The target is a group I intron endonuclease from Kurthia, or possibly one domain of it.

Target sequence: MDHRKELKEQYKEIKIEAGIYTITNTQSGDVYVGELNNLKRLNGIQFQLKTNTHNIKKLQADWNELGEGGFKFEVIEVIKQPETGYFDMKKELEKRQLHWIEQLSPAYNA

The binder is a nanobody, starting from this sequence: EVQLLESGGGEVQPGGSLRLSCAASGFAVSDRVNSWYRQAPGKQREWVSTIATKGIIMYAESVKGRFTISRDNAKNTLYLQMSSLRAEDTAVYYCATRERLYGLSGRTDKYYWGQGTLVTVKP

Backbone model:
Amino acid sequence: MDHRKELKEQYKEIKIEAGIYTITNTQSGDVYVGELNNLKRLNGIQFQLKTNTHNIKKLQADWNELGEGGFKFEVIEVIKQPETGYFDMKKELEKRQLHWIEQLSPAYNA
Amino acid sequence: EVQLLESGGGEVQPGGSLRLSCAASGFAVSDRVNSWYRQAPGKQREWVSTIATKGIIMYAESVKGRFTISRDNAKNTLYLQMSSLRAEDTAVYYCATRERLYGLSGRTDKYYWGQGTLVTVKP
Repeated sequence: MDHRKELKEQYKEIKIEAGIYTITNTQSGDVYVGELNNLKRLNGIQFQLKTNTHNIKKLQADWNELGEGGFKFEVIEVIKQPETGYFDMKKELEKRQLHWIEQLSPAYNA
Repeated sequence: EVQLLESGGGEVQPGGSLRLSCAASGFAVSDRVNSWYRQAPGKQREWVSTIATKGIIMYAESVKGRFTISRDNAKNTLYLQMSSLRAEDTAVYYCATRERLYGLSGRTDKYYWGQGTLVTVKP
């Protein structure tokens, strides 16, 4: 049965990427800048919006009015991690998120 | 007093080009988030493009690759270069600037709008 070995090899090739993403209201142009330590979890952010549980009230309200089709999700930076040495992903994500908030002046972020 | 004055609209054939200008006064275009919007007859105003304070540019998907936003800080002017125009681009085009205000009720964003310039793309 080679399928288990194939699945383990496919799983080894799956890269967990951390990064910064945007959610853009395509009607207003308003932007939210978020961070995730695993960008595959963007589906979870979409689920929060679909279930009225996202913590940014204005973004949730606009989502409820316009629906999923009114928003665009984009990854704008993938965090590069050194191969060796100390690396604090949480602090790097915070730094890069603040950088993009400064650059974009996003209406949905505080 | 913040003022925004759009110009450059007119009639064009499909596939044609126009350059819109937005002369700003009362603020520096480099100090604020500035955007273009458009409103077609019978539709809500929709966002077209934004240039943020640090120069980052964003486009609505419907215009990406055809429209280019820019600014000239020395002339204090925002531009929208439109190419490959289509009938569905017919609209009144507005420039807008966003000012973030802090007061007793907390932070608010105030938008200032021009009067608009009409772009008509013939059927």

Numbering is sequential along each chain, with no antibody scheme. The target's site spans a loop and its flanking strands (Thr22 to Val31), a strand bearing Lys72 and Glu74, and a partly helical stretch from Trp100 to Ala110. The nanobody's framework meets the loop and strands, while CDR2 and CDR3 mostly face the helical stretch. All structures and effects on binding described here are computed estimates, and none has been measured.

Good or bad for predicted binding: Val33Glu in CDR1?

Result: Bad, so the start remains the running best. The binder's Val33 only grazes the target's Leu104 and Ser105, and with glutamate there the nanobody cannot be placed reliably. A charge may be unwelcome so near a hydrophobic leucine.

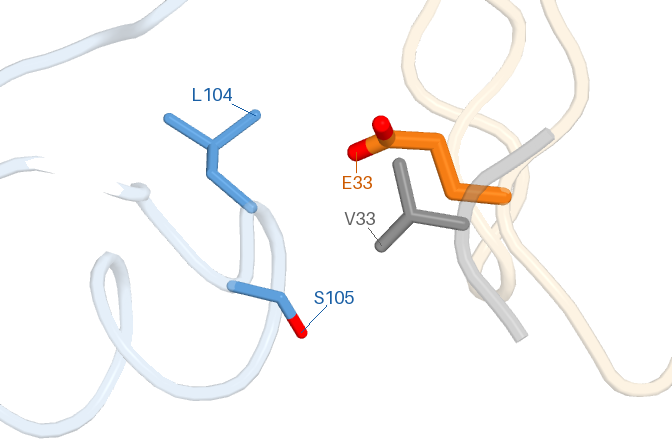
Val33Glu beside the target's Leu104 and Ser105, with the old side chain gray, the new one orange and target residues blue. Only one of the repeated predictions is pictured each time, with dashes for its possible hydrogen bonds; the description keeps to bonds found in a majority of the models.

Is the Ile56Val variant a predicted improvement over the running best for binding the target?

Result: Yes, an improvement, and it is carried forward. In CDR2, Ile56 rests against the target's Gln103 and Leu104, whereas valine keeps only the leucine contact. The shorter side chain may fit more comfortably against the helix while preserving the hydrophobic pairing.

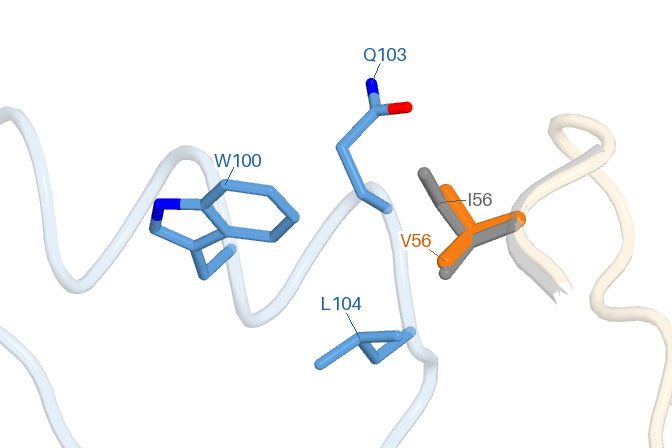
Ile56Val with the target's Trp100, Gln103 and Leu104.

Does Arg107Ile in CDR3 compromise predicted binding relative to the running best?

Result: No, it's an improvement, and it is kept. Arginine here hardly reaches the target's Asn109 and Ala110, while isoleucine settles against Ala110. A compact nonpolar group plausibly suits alanine better than a long charged one. Elsewhere, the binder's Trp47 stops leaning on the target's Thr26.

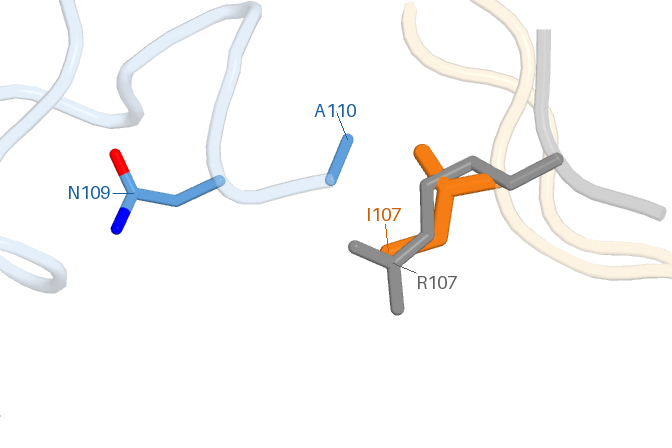
Arg107Ile with the target's Asn109 and Ala110.

How would you characterise the impact of Ala52Pro on the modelled bound state?

Result: It is greatly destabilised, and alanine stays. Ala52 in CDR2 lies against the target's Leu104, but the proline variant has no dependable binding geometry. Proline restricts the backbone and lacks an amide hydrogen, so it may distort this part of CDR2.

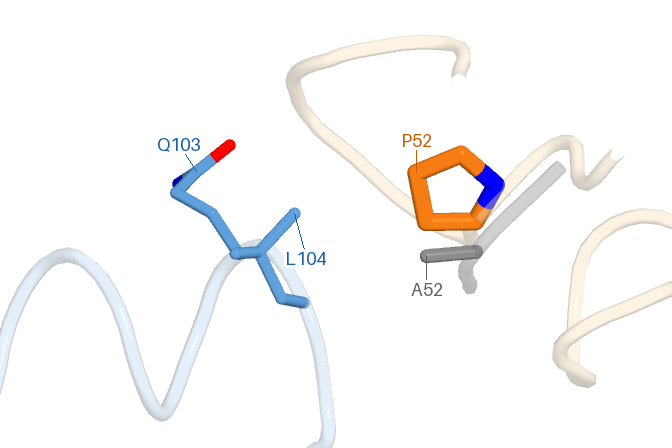
Ala52Pro with the target's Gln103 and Leu104.

Is predicted binding better after Asp109Ser/Tyr111Arg in CDR3, or not?

Result: Not. It's far worse, and both are dropped. The binder's Asp109 only brushes the target's Ala107, while its Tyr111 hydrogen-bonds to the target's Asp30. The variant's placement is uncertain. Arginine could in principle pair with aspartate, yet may not reproduce the ring's geometry; this trial cannot separate the two substitutions.

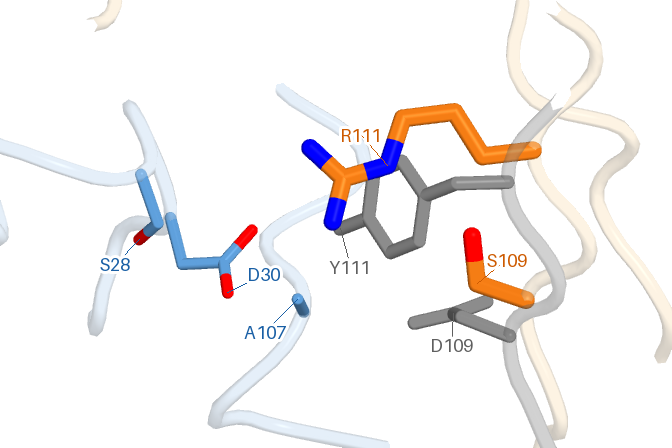
Asp109Ser/Tyr111Arg with the target's Ser28, Asp30 and Ala107.

Good or bad for predicted binding: Arg100Glu in CDR3?

Result: Very bad, so arginine stays. In the running best, the binder's Arg100 hydrogen-bonds to the backbone of the target's Ser105 and Pro106. Glutamate cannot donate hydrogen bonds to carbonyl oxygens and tends to repel them, which may be why no convincing complex emerges.

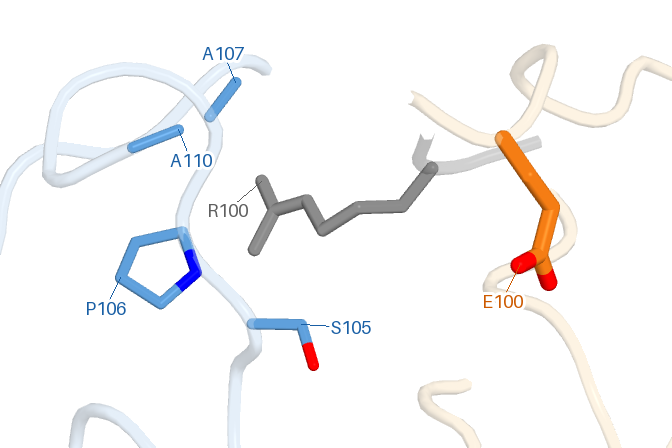
Arg100Glu, laid onto the earlier design's pose, with the target's Ser105, Pro106, Ala107 and Ala110.

Is the Arg100Gly variant expected to bind the target better than the running best?

Result: No, it's a large step backward and is discarded. Glycine loses arginine's hydrogen bonds and merely skims the target's Ser105. Other contacts shift: the binder's Arg98 moves its packing from the target's Ser105 to Ala107, and its Leu101 meets the target's Ile101 and Ser105. The binder's Trp47 and Ile107 leave the target's Thr24 and Ala110, respectively. With glycine and glutamate both faring poorly, the missing arginine is the likely common cause.

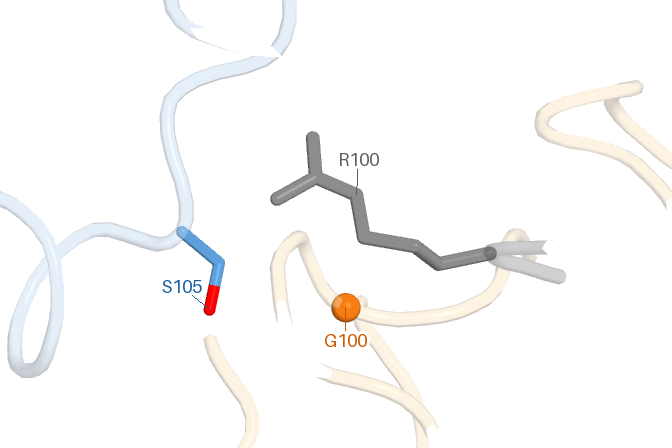
Arg100Gly, with the old binder laid onto the new pose, beside the target's Ser105.

Does Ala52Tyr/Ile57Leu in CDR2 compromise predicted binding relative to the running best?

Result: No, it's an improvement, and both are carried forward. Tyr52 contacts the target's Leu104 as alanine does, and binder position 57 has no lasting target contact either way. The ring may cover the leucine more fully, though neither substitution is tested alone.

Elsewhere, the binder's Gln44 gains a hydrogen bond to the target's Gln27, and its Lys64 no longer sits near the target's like-charged Lys72. The binder's Lys54 loses its packing against the target's Glu102, and its Arg100 loses the bond to the target's Pro106.

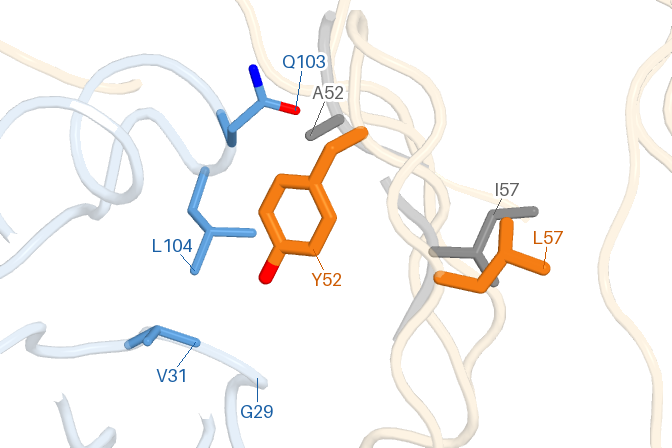
Ala52Tyr/Ile57Leu with the target's Gly29, Val31, Gln103 and Leu104.

How would you characterise the impact of Leu104Arg/Ile107Val, both in the binder's CDR3, on the modelled bound state?

Result: It is essentially unaltered, and the running best stands. Binder position 104 makes no persistent target contact as leucine or arginine. Valine at 107 meets the target's Ala110 as isoleucine does, suggesting that a smaller nonpolar group can serve.

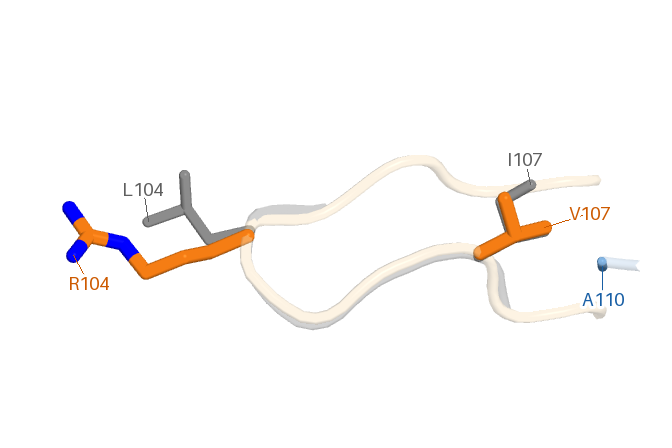
Leu104Arg/Ile107Val with the target's Ala110.

Is predicted binding better after Arg98Ser/Ile107Gln in CDR3, or not?

Result: Not. It's much worse, and neither is kept. The binder's Arg98 lies against the target's Ser105 and hydrogen-bonds to its backbone, while Ile107 touches the target's Ala110. The variant cannot be positioned with confidence. Serine's short reach, glutamine's polarity or both could be responsible.

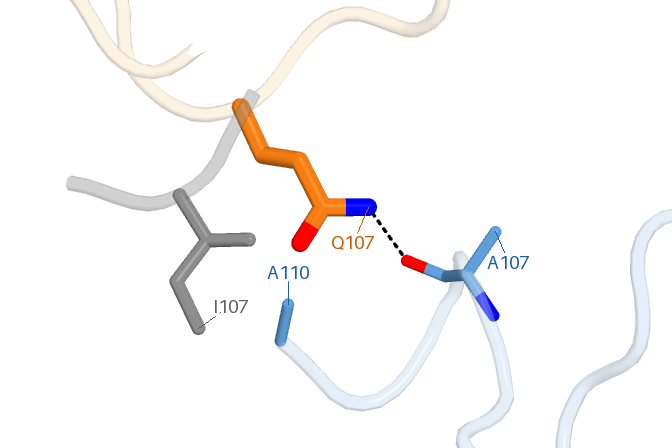
Ile107Gln with the target's Ala107 and Ala110.

Good or bad for predicted binding: Arg98Lys/Tyr111Asp?

Result: Very bad, and the pair is dropped. These CDR3 positions supply hydrogen bonds to the target's Ser105 and Asp30, respectively, and the variant has no well-defined complex. Lysine keeps the charge without arginine's broad hydrogen-bonding group, and the new aspartate could repel the target's Asp30. Either might explain the loss.

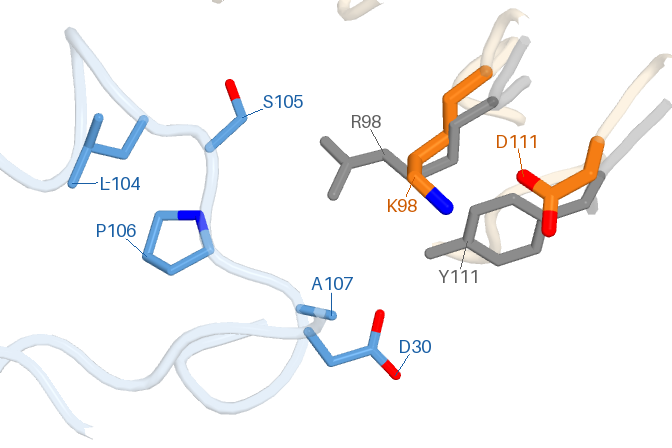
Arg98Lys/Tyr111Asp with the target's Asp30 and Leu104 through Ala107.

Is the CDR3 variant Ile107Val/Thr108Ser a predicted improvement over the running best?

Result: No, it's a large step backward and is set aside. Val107 still contacts the target's Ala110, and neither threonine nor serine at 108 steadily engages the target. The binder's Gln44 loses its hydrogen bond to the target's Gln27, but the contacts do not readily explain so large a drop.

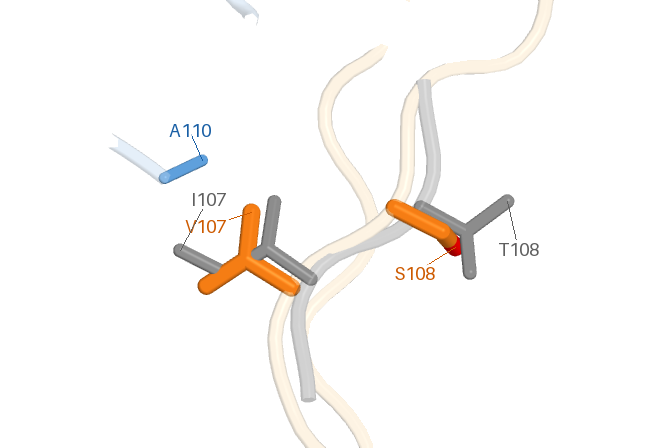
Ile107Val/Thr108Ser with the target's Ala110.

Does Arg98Trp compromise predicted binding relative to the running best?

Result: Yes, severely, so arginine stays. The substitution removes a residue that hydrogen-bonds to the backbone of the target's Ser105, and no trustworthy arrangement remains. A rigid, uncharged indole probably cannot mimic arginine's flexible reach and polar tip.

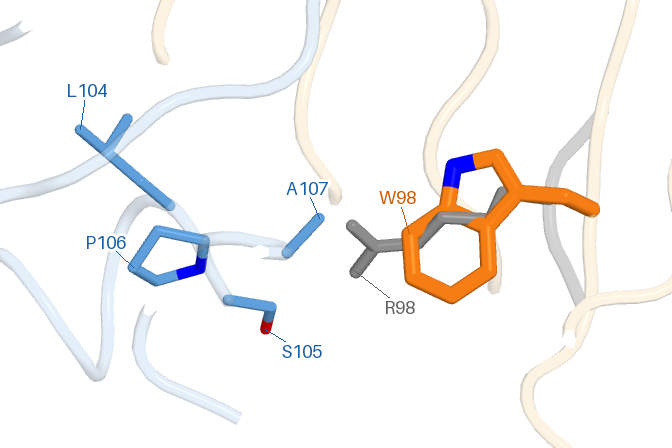
Arg98Trp, laid onto the earlier design's pose, with the target's Leu104 through Ala107.

How would you characterise the impact of Arg100Leu/Ile107Trp on the modelled bound state?

Result: It is strongly destabilised, and neither is kept. The binder's Arg100 and Ile107 engage the target's Ser105 and Ala110, respectively; where their replacements sit is unclear. Leucine's side chain cannot hydrogen-bond and tryptophan may be too bulky, though earlier trials suggest that losing Arg100 could suffice.

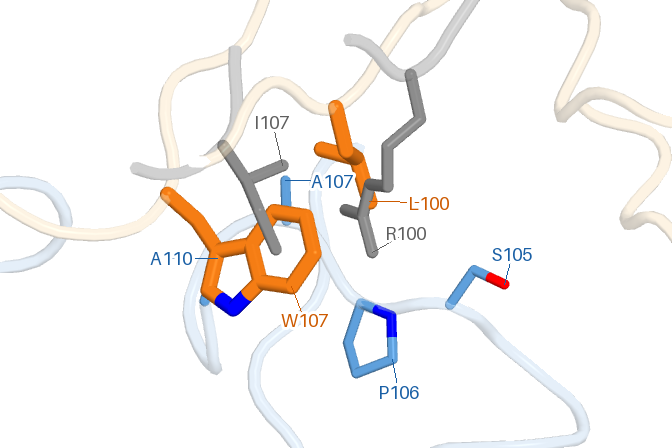
Arg100Leu/Ile107Trp with the target's Ser105, Pro106, Ala107 and Ala110.

Is predicted binding better after Arg100Gln/Ile107Asn, or not?

Result: Not. It's far worse, and the running best holds. The same contacts with the target's Ser105 and Ala110 are at stake, and again the complex is ill defined. Glutamine can donate hydrogen bonds but is shorter than arginine and neutral, while asparagine offers little nonpolar surface. Either shortfall may matter.

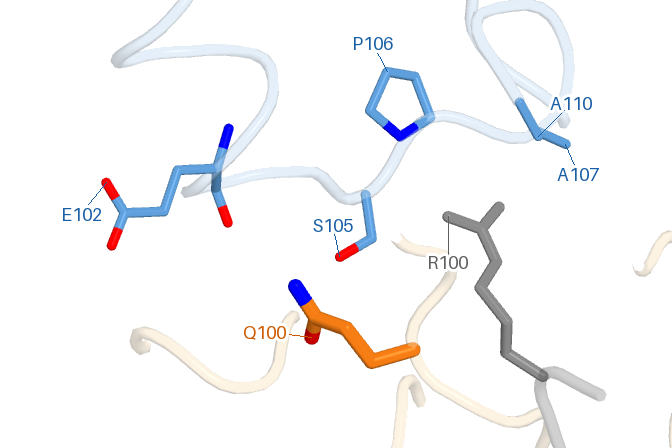
Arg100Gln, laid onto the earlier design's pose, with the target's Glu102, Ser105, Pro106, Ala107 and Ala110.

Good or bad for predicted binding: Asp31Glu/Ile107Val?

Result: Neither good nor bad, so the running best is unchanged. In CDR1, neither acid at position 31 holds a target contact, and Val107 preserves the contact with the target's Ala110. That valine is tolerated again casts suspicion on Thr108Ser, or its combination with valine, in the earlier trial.

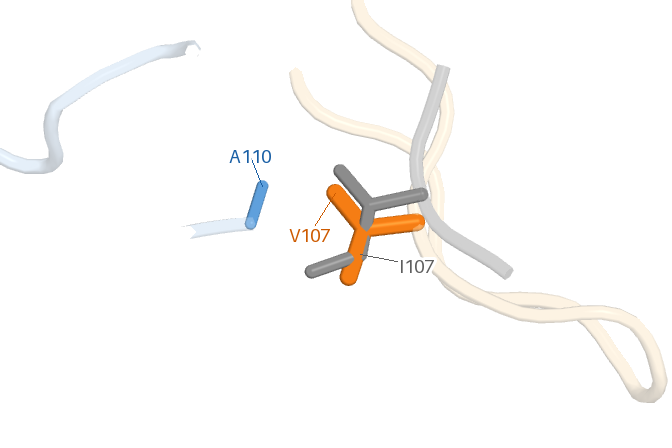
Ile107Val with the target's Ala110.

Is the Tyr52Trp/Arg100Gly variant expected to improve on the running best for binding the target?

Result: No, it's a large step backward and is discarded. The binder's Tyr52 rests on the target's Leu104 and its Arg100 bonds to the target's Ser105, while the variant finds no reliable fit. Arg100Gly is already very damaging alone, so this says little about tryptophan at 52.

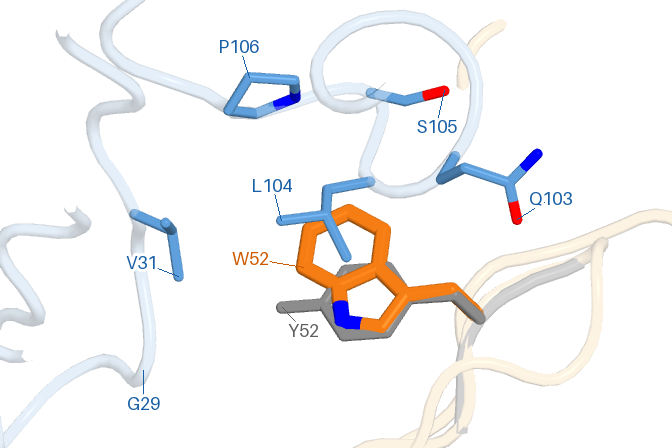
Tyr52Trp, laid onto the earlier design's pose, with the target's Gly29, Val31 and Gln103 through Pro106.

Does Met58Arg/Arg98Asn compromise predicted binding relative to the running best?

Result: Yes, heavily, and both are dropped. Met58 in CDR2 nestles against the target's Val31, and Arg98 in CDR3 bonds to the target's Ser105. The variant's orientation is unresolved. A charge beside valine may be costly, and asparagine may fall short of the backbone, but their effects are not separated.

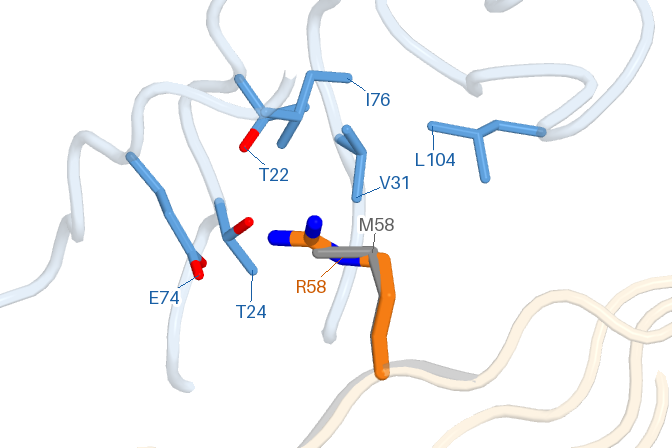
Met58Arg, laid onto the earlier design's pose, with the target's Thr22, Thr24, Val31, Glu74, Ile76 and Leu104.

How would you characterise the impact of Lys54Tyr/Ile107Arg on the modelled bound state?

Result: It is greatly destabilised, and neither is kept. Lys54 in CDR2 forms a salt bridge with the target's Glu102 and lies along Gln103, while Ile107 meets the target's Ala110. The variant yields no credible complex. Tyrosine cannot form that salt bridge, and arginine at 107 reverses an earlier gain, so both may contribute.

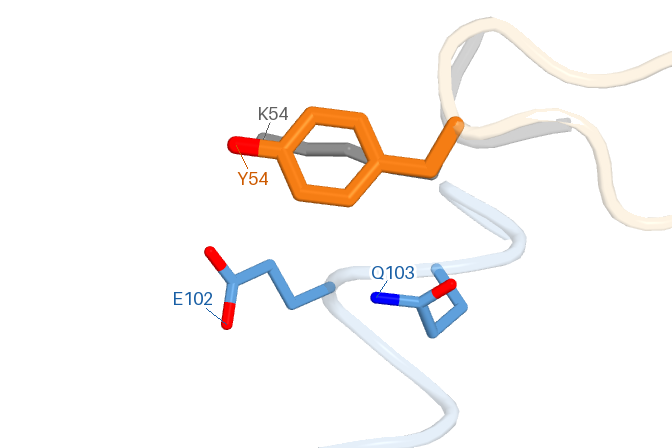
Lys54Tyr, laid onto the earlier design's pose, with the target's Glu102 and Gln103.

The best design overall carries Ala52Tyr/Ile56Val/Ile57Leu/Arg107Ile. It is predicted to bind far better than the start, with a confidently modelled interface.

Final sequence: EVQLLESGGGEVQPGGSLRLSCAASGFAVSDRVNSWYRQAPGKQREWVSTIYTKGVLMYAESVKGRFTISRDNAKNTLYLQMSSLRAEDTAVYYCATRERLYGLSGITDKYYWGQGTLVTVKP

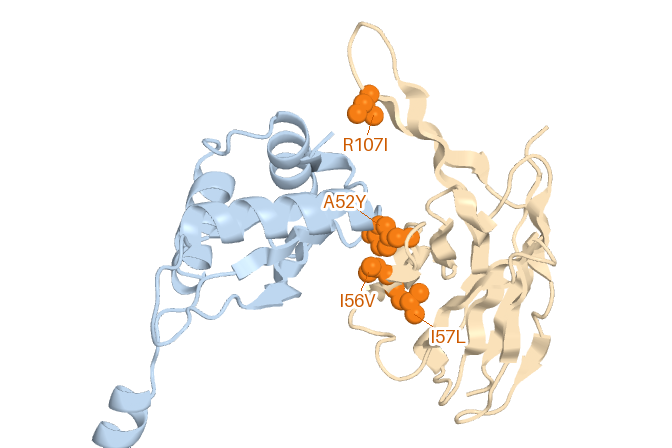
The whole final complex, with the target pale blue, the binder pale orange and side chains that differ from the start as orange spheres.

The predictions favor nonpolar side chains against this target's hydrophobic residues: the binder's Tyr52 and Val56 on the target's Leu104, Met58 on the target's Val31, and isoleucine at 107 on the target's Ala110, where valine can sometimes serve. They also favor arginine at binder positions 98 and 100, both hydrogen-bonding to the backbone of the target's Ser105. Every variant that replaces either fares far worse.

The favored design also pairs its Lys54 with the target's Glu102 and its Tyr111 with the target's Asp30, although these positions are only changed alongside others. Its framework contacts go untested: Tyr37, Gln44 and Trp47 hold the target's loop around Gln27 and Ser28, while Glu61 and Lys64 form salt bridges with the target's Lys72 and Glu74.

In the binder, the predictions argue against glutamate at 33, proline at 52, a return to arginine at 107 and, most consistently, losing Arg98 or Arg100. They also suggest caution at the binder's Thr108, even though it makes no lasting contact with the target.